Designing a minibinder against Abasic site processing protein

Target, Abasic site processing protein: MICRTFRAAWRQAQPCIIPATAIYEPDWRYGRAIPTRINRRDGEPMSLAGLRERWTSPTGEVVHSYTMLTINADDHPLMRDYHRTGAEKRMVVILPHGLIHDWLATPASASMEFMRQYPAERLYAEPWYPEVGSD

Starting binder: QEVYLSDYNIIFLRDKDGNIYAQLNEDGPVVKGEYVEKDGKTYFRPFLRDKDRIVDYPILVEDLLSPNPIIFAAAFAIFQ

Computed backbone of the complex, before any changes:
Amino acid sequence: MICRTFRAAWRQAQPCIIPATAIYEPDWRYGRAIPTRINRRDGEPMSLAGLRERWTSPTGEVVHSYTMLTINADDHPLMRDYHRTGAEKRMVVILPHGLIHDWLATPASASMEFMRQYPAERLYAEPWYPEVGSD
Amino acid sequence: QEVYLSDYNIIFLRDKDGNIYAQLNEDGPVVKGEYVEKDGKTYFRPFLRDKDRIVDYPILVEDLLSPNPIIFAAAFAIFQ
């Protein structure tokens, strides 16, 4: 569930990178949550675009927070098939390696050029069944 | 184009004594975590849950303690 609009948080927060080897999206269509594991086909970690904030309270407490950015995925050949119907289809923003430095240096006012769908042909998705161990 | 935040805002709190805690969104319970070593770096891995689901969003301790605006976090796996 989206808590806040991007524009409000974006103006006050700094860009960050959240590396992830895999993302799991639950599928509720069959009466239980079945994770779908999504990863880069080349096996390298995804560089997820995120926002972070840092605050120091008047009493000296330090608060750090971060979140990921998502964009519409209705027309994404892979991600459109793994979302539940009835809600807008969304996907995280995965940055190509060549854009990471520029993303981290980008002021919020210029950041929309990074908000692109990662190519579906560079992703792999499969159902993931945890606890299926060998004996 | 609309850009939205994910459902999770991962909040890390450091009190005056240096203890680190975490919170899932502003209304979630404050929890502790564990420290994990990976590739020569130390991460704080909070015990976050959304009901019965594990929410695994570690943060590099070096970034959490730094006033530097550039932060990198590593995740082992992210459940949405």

Every structure and binding effect described here is a computer prediction, not a measurement.

Problem. The starting binder is the first template, meaning the best design so far. How does it respond to F12T and I78V?

Solution. The variant scores below the template and cannot be placed reliably on the target. In the template, binder F12 and I78 form backbone hydrogen bonds with target H64 and Y24 respectively, and F12 rests against target Y66. Smaller side chains may weaken the packing, but neither substitution is tested alone.

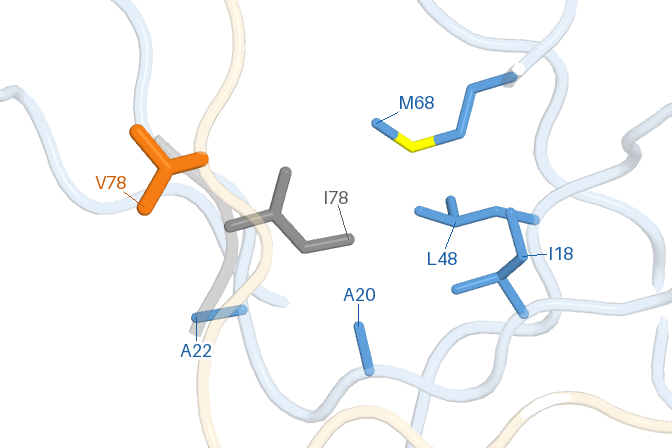
I78V near target I18, A20 and M68, with the old side chain gray, the new one orange and target residues blue. These views use one predicted model apiece and draw its polar contacts as dashes; some don't hold up in repeat predictions, and the text doesn't count them.

Problem. What do Y4I, R53N and F72L do together?

Solution. They score far below the template, with no dependable binding pose. Of the three original loop residues, only binder Y4 is well engaged, hydrogen bonding to target T70 and lying against target R90. Losing its ring may hurt, although the other substitutions could also be responsible.

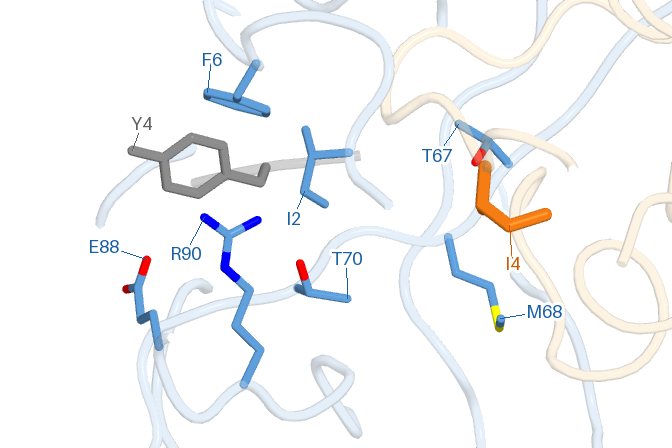
Y4I, overlaid on the earlier pose, near target T70, E88 and R90.

Problem. How does a variant with V30R and A77V fare?

Solution. It scores above the template and replaces it. Binder loop position 30, previously without a lasting contact, now forms a salt bridge with target E61, while position 77 loses its packing against target Y24. The new charge pair is the likelier source of the gain.

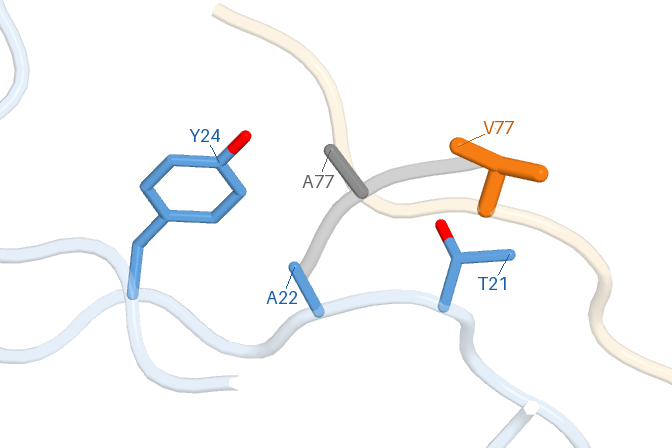
A77V beside target T21, A22 and Y24.

Problem. What happens with F72L alone?

Solution. This variant scores far below the template, and its placement is uncertain. Binder F72 only grazes target I17 and R52, so its contacts do not explain so large a loss. The substitution may also account for much of the earlier triple variant's drop.

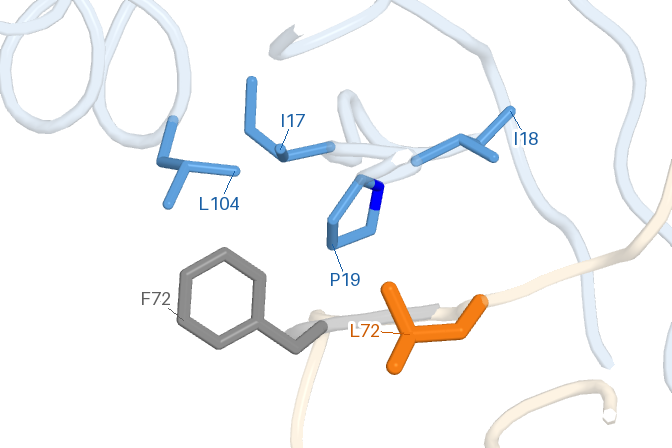
F72L, overlaid on the earlier pose, near target I17, P19 and L104.

Problem. What is the effect of two lysines, F76K and Q80K, near the binder's C-terminus?

Solution. The pair scores below the template and yields no trustworthy pose. Neither original residue touches the target consistently, leaving the cause unclear.

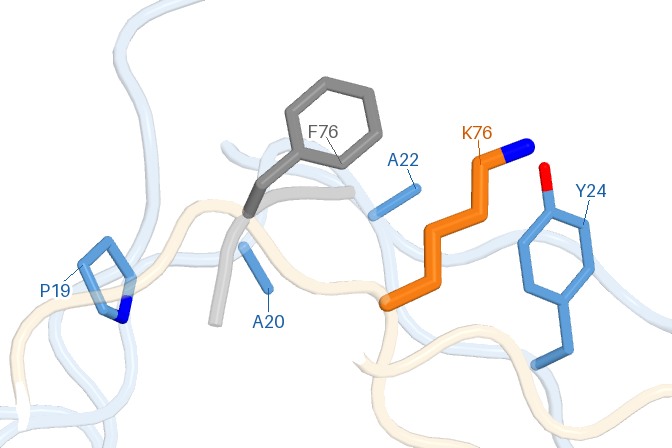
F76K, overlaid on the earlier pose, near target P19, A22 and Y24.

Problem. How does R14G, in the binder's first strand, compare?

Solution. It scores below the template, without a settled pose. Binder R14 pairs with target V62 through the backbone. Glycine can make the same hydrogen bond, but its flexibility may destabilize the strand.

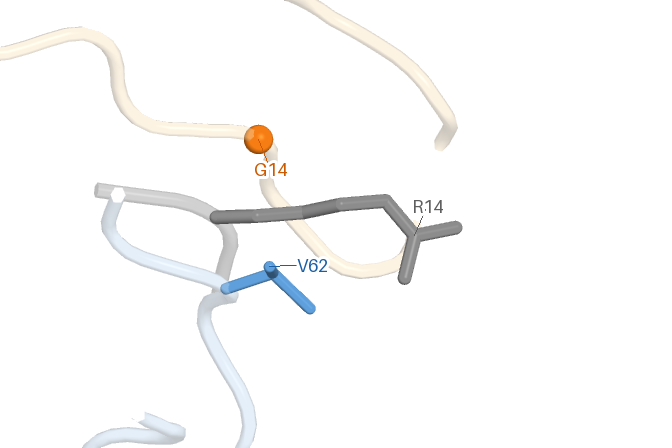
R14G beside target V62.

Problem. What follows from the loop substitutions S66T and A73L?

Solution. The variant scores about level with the template, which stays. Binder A73 only brushes target P19, whereas L73 packs against target I18. Binder position 66 remains marginal near target H64, and binder Q1 gains a hydrogen bond to the backbone of target M115. These additions bring no clear net benefit.

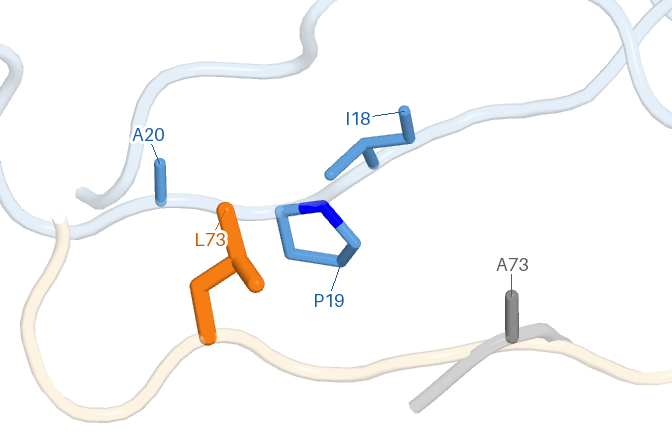
A73L near target I18, P19 and A20, with the old binder overlaid on the new pose.

Problem. Where do Y57I, P67D and A73V leave the design?

Solution. The variant scores above the template, and all three substitutions are carried forward. The pose shifts, and binder position 57 loses its contact with target M68. Binder D67, unlike the proline, engages the target, with a salt bridge to R54 and a backbone hydrogen bond to R52. Binder V73 packs against target I18 and pairs backbones with target P19.

Nearby, binder P69 gains a backbone bond with target I17, and binder I70 settles against target P19 and L104. Better seating of this whole loop probably explains the gain, though no single substitution can be credited.

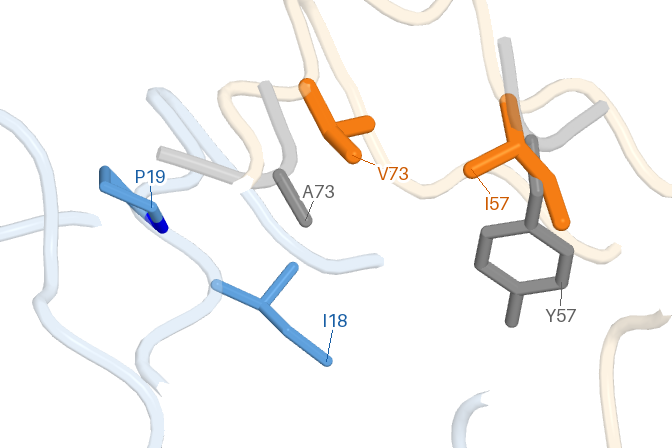
A73V and Y57I with target I18 and P19, the old binder overlaid on the new pose.

Problem. What does restoring alanine with V77A do?

Solution. It scores above the template and is kept. Both side chains contact target Y24 in this pose, but with alanine, binder V73 also reaches target A20. The smaller residue may let the loop fit more closely, even though binder R53 now approaches the like-charged target R84.

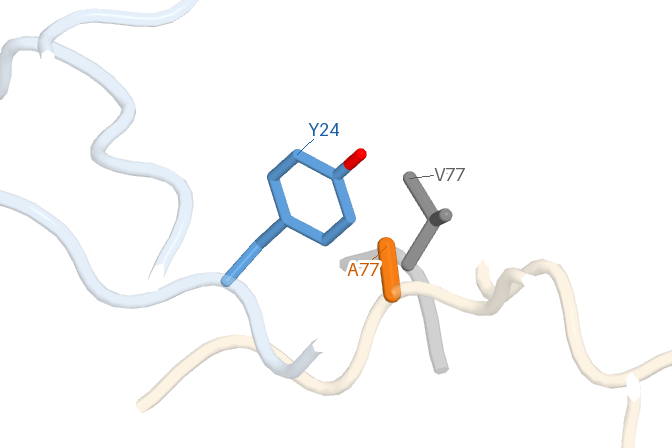
V77A beside target Y24.

Problem. How does the binder respond to F72V?

Solution. The variant scores below the template. Binder F72 now lies against target P19, which valine scarcely reaches. Binder V73 also loses its backbone bond to that proline, and binder P69 its packing against target L104. Taken with F72L, this suggests that the aromatic ring supports the loop as smaller aliphatic groups cannot.

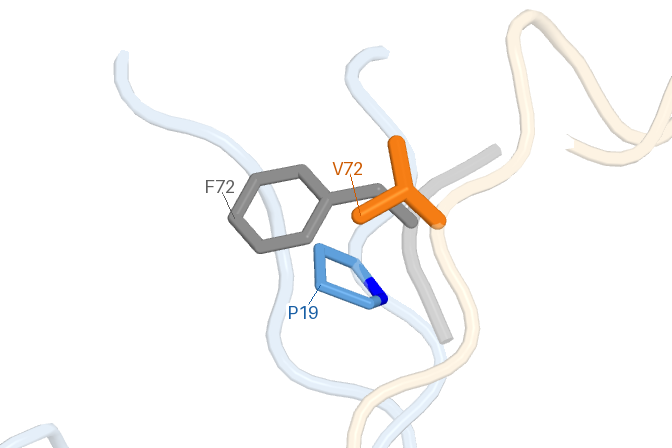
F72V beside target P19.

Problem. What comes of L65K, earlier in the same loop?

Solution. It scores far below the template. Binder L65 sits against target H64, whereas lysine finds no stable partner. Binder L64 takes up contact with that histidine, but binder A77 and F79 lose their packing against target Y24. The leucine seems to be a hydrophobic anchor whose influence extends along the loop.

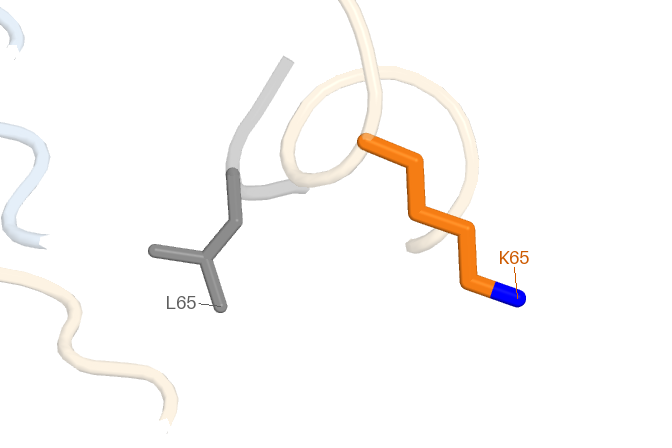
L65K, with the old binder overlaid on the new pose and no target residue near enough to draw.

Problem. How do Y4H, N9Y and R49Y perform together?

Solution. They score below the template. Binder H4 keeps the contacts with target T70 and R90 but lacks tyrosine's hydrogen bond to target E88. Binder Y9 gains packing against target W10 and T67, while position 49 stays unengaged. Binder V3 and L5 lose their contacts with target F6 and A9 respectively, so a loosened N-terminal segment may outweigh the new packing.

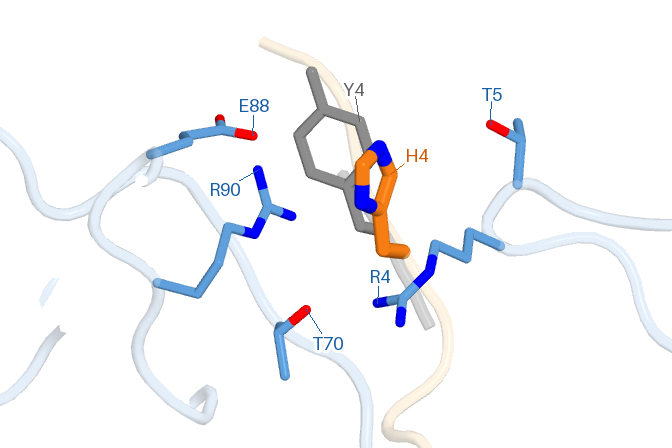
Y4H among target T70, E88 and R90.

Problem. What results from D67Y and V73W?

Solution. This pair scores far below the template. Binder position 67 gives up its bonds to target R52 and R54. Binder W73 merely skims target T21, losing valine's hold on target I18, P19 and A20. The pose shifts, and binder P69 parts from target I17 and L104. Lost charge, excess bulk or both could be responsible.

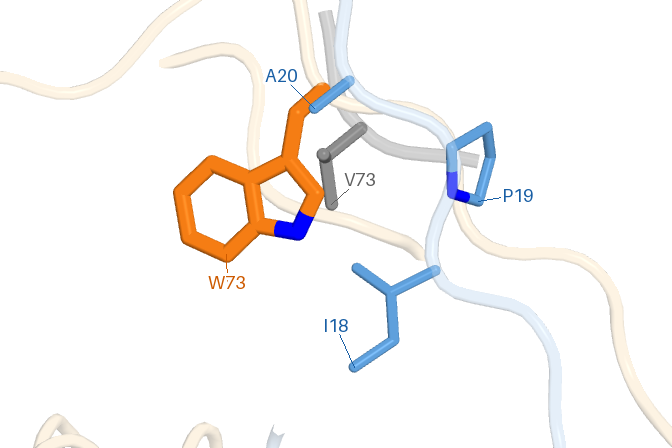
V73W near target I18, P19 and A20.

Problem. How does the first strand take F12M and D15N?

Solution. The variant scores far below the template, and no reliable complex emerges. Binder F12 contacts target H64 and Y66, while binder D15 hardly meets target E61. Both replacements of F12 accompany losses, hinting that its ring matters, although neither is isolated.

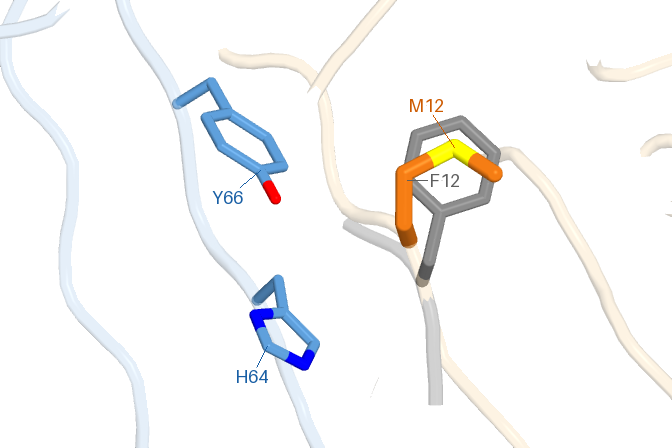
F12M beside target H64 and Y66.

Problem. What about E26D with Q80E?

Solution. Together they score far below the template. Binder position 26 makes no lasting contact either way, and position 80 trades a glancing contact with target P26 for equally faint ones with target P35 and P130. These changes do not explain the drop.

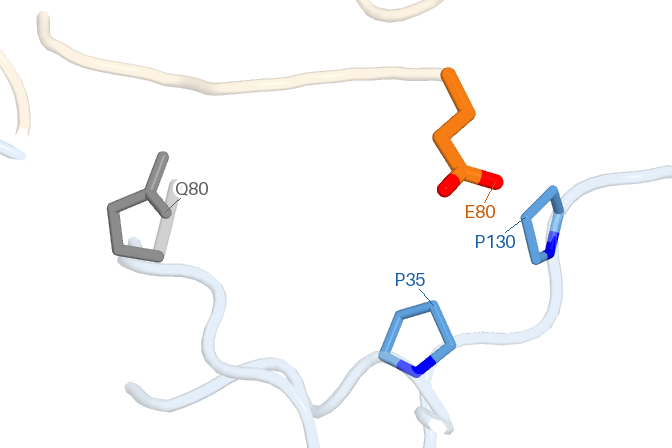
Q80E near target P35 and P130, with the old binder overlaid on the new pose.

Problem. How do N9E and D50F compare with the template?

Solution. They score far below it. Where asparagine makes only light contact, binder E9 forms a salt bridge with target R7 and a hydrogen bond with target S65. Binder E26 also pairs with that arginine, and position 50 remains unengaged. Yet binder V3 and L5 again lose target F6 and A9. A larger residue at binder position 9 may disturb that packing, though D50F could be costly in itself.

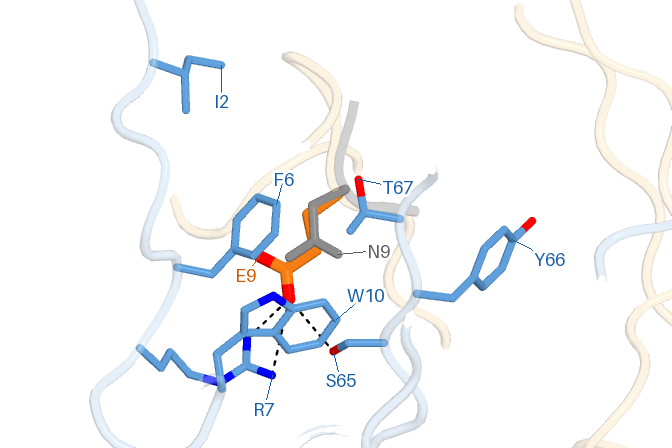
N9E among target F6, R7, W10 and S65.

Problem. What happens with Y4W and P69E?

Solution. The variant scores far below the template and has no convincing pose. Binder Y4 had engaged target T70, E88 and R90, and binder P69 had engaged target I17 and L104. Tryptophan lacks tyrosine's hydroxyl, and glutamate brings charge to a nonpolar patch, so either could be harmful.

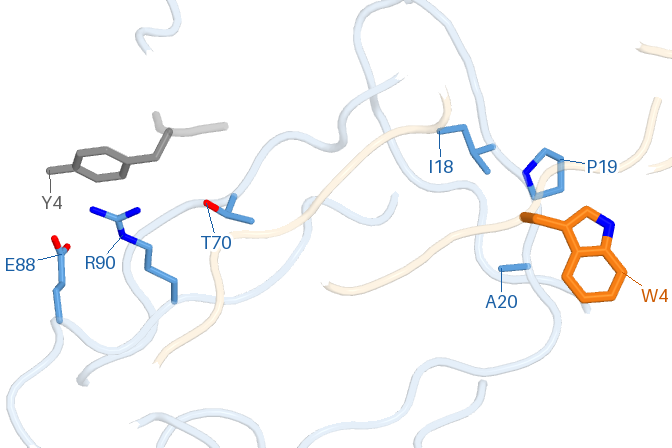
Y4W, overlaid on the earlier pose, with target T70, E88 and R90.

Problem. What do I54N and I78D change?

Solution. They score far below the template. Binder position 54 has no persistent contact, and position 78 loses only a faint one with target Y24. However, the pose shifts, breaking hydrogen bonds from binder Y4 to target E88 and from binder D67 to target R52. The isoleucines may help maintain the binder's own shape.

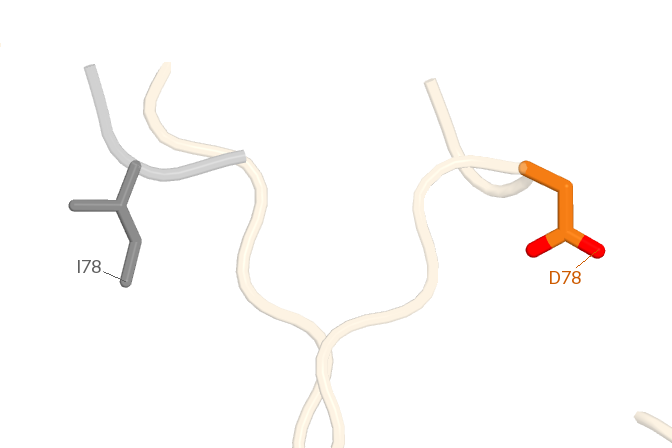
I78D, with the old binder overlaid on the new pose and no target residue within drawing range.

The best design is the template established by V77A. It carries V30R, Y57I, P67D and A73V, scores far above the starting binder, and has a confidently predicted interface.

Final binder: QEVYLSDYNIIFLRDKDGNIYAQLNEDGPRVKGEYVEKDGKTYFRPFLRDKDRIVDIPILVEDLLSDNPIIFVAAFAIFQ

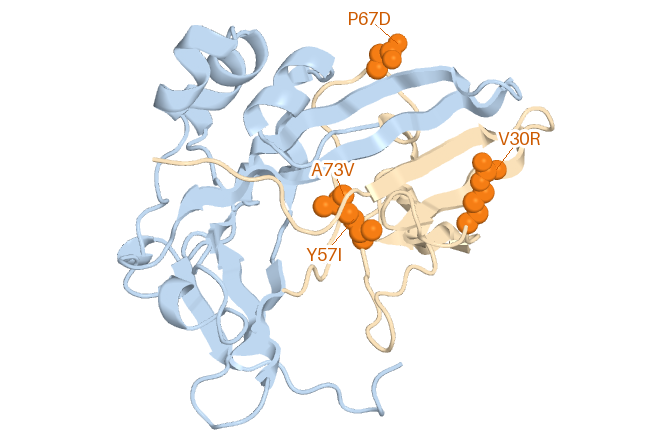
The final complex, with the target pale blue, the binder pale orange and side chains that differ from the start as orange spheres.

The predictions favor a binder that pairs backbones with two stretches of this target. Binder Y4, S6, I10, F12 and R14 run along target V62 to T70, while binder P69, I71 and V73 bond to target I17 and P19. Around this framework, they favor aromatic side chains at binder position 72, against target P19, and probably at 4 and 12, with tyrosine at 4 reaching target E88. They also prefer leucine at 65 against target H64 and a small alanine at 77 against target Y24.

Combined substitutions give more tentative support to a compact hydrophobic residue at binder position 73, a positive charge at 30 facing target E61, and a negative charge at 67 facing target R54. The predictions argue against glycine at 14, lysine at 65, smaller aliphatic residues at 72, and new contacts that come at the expense of packing by binder V3 and L5.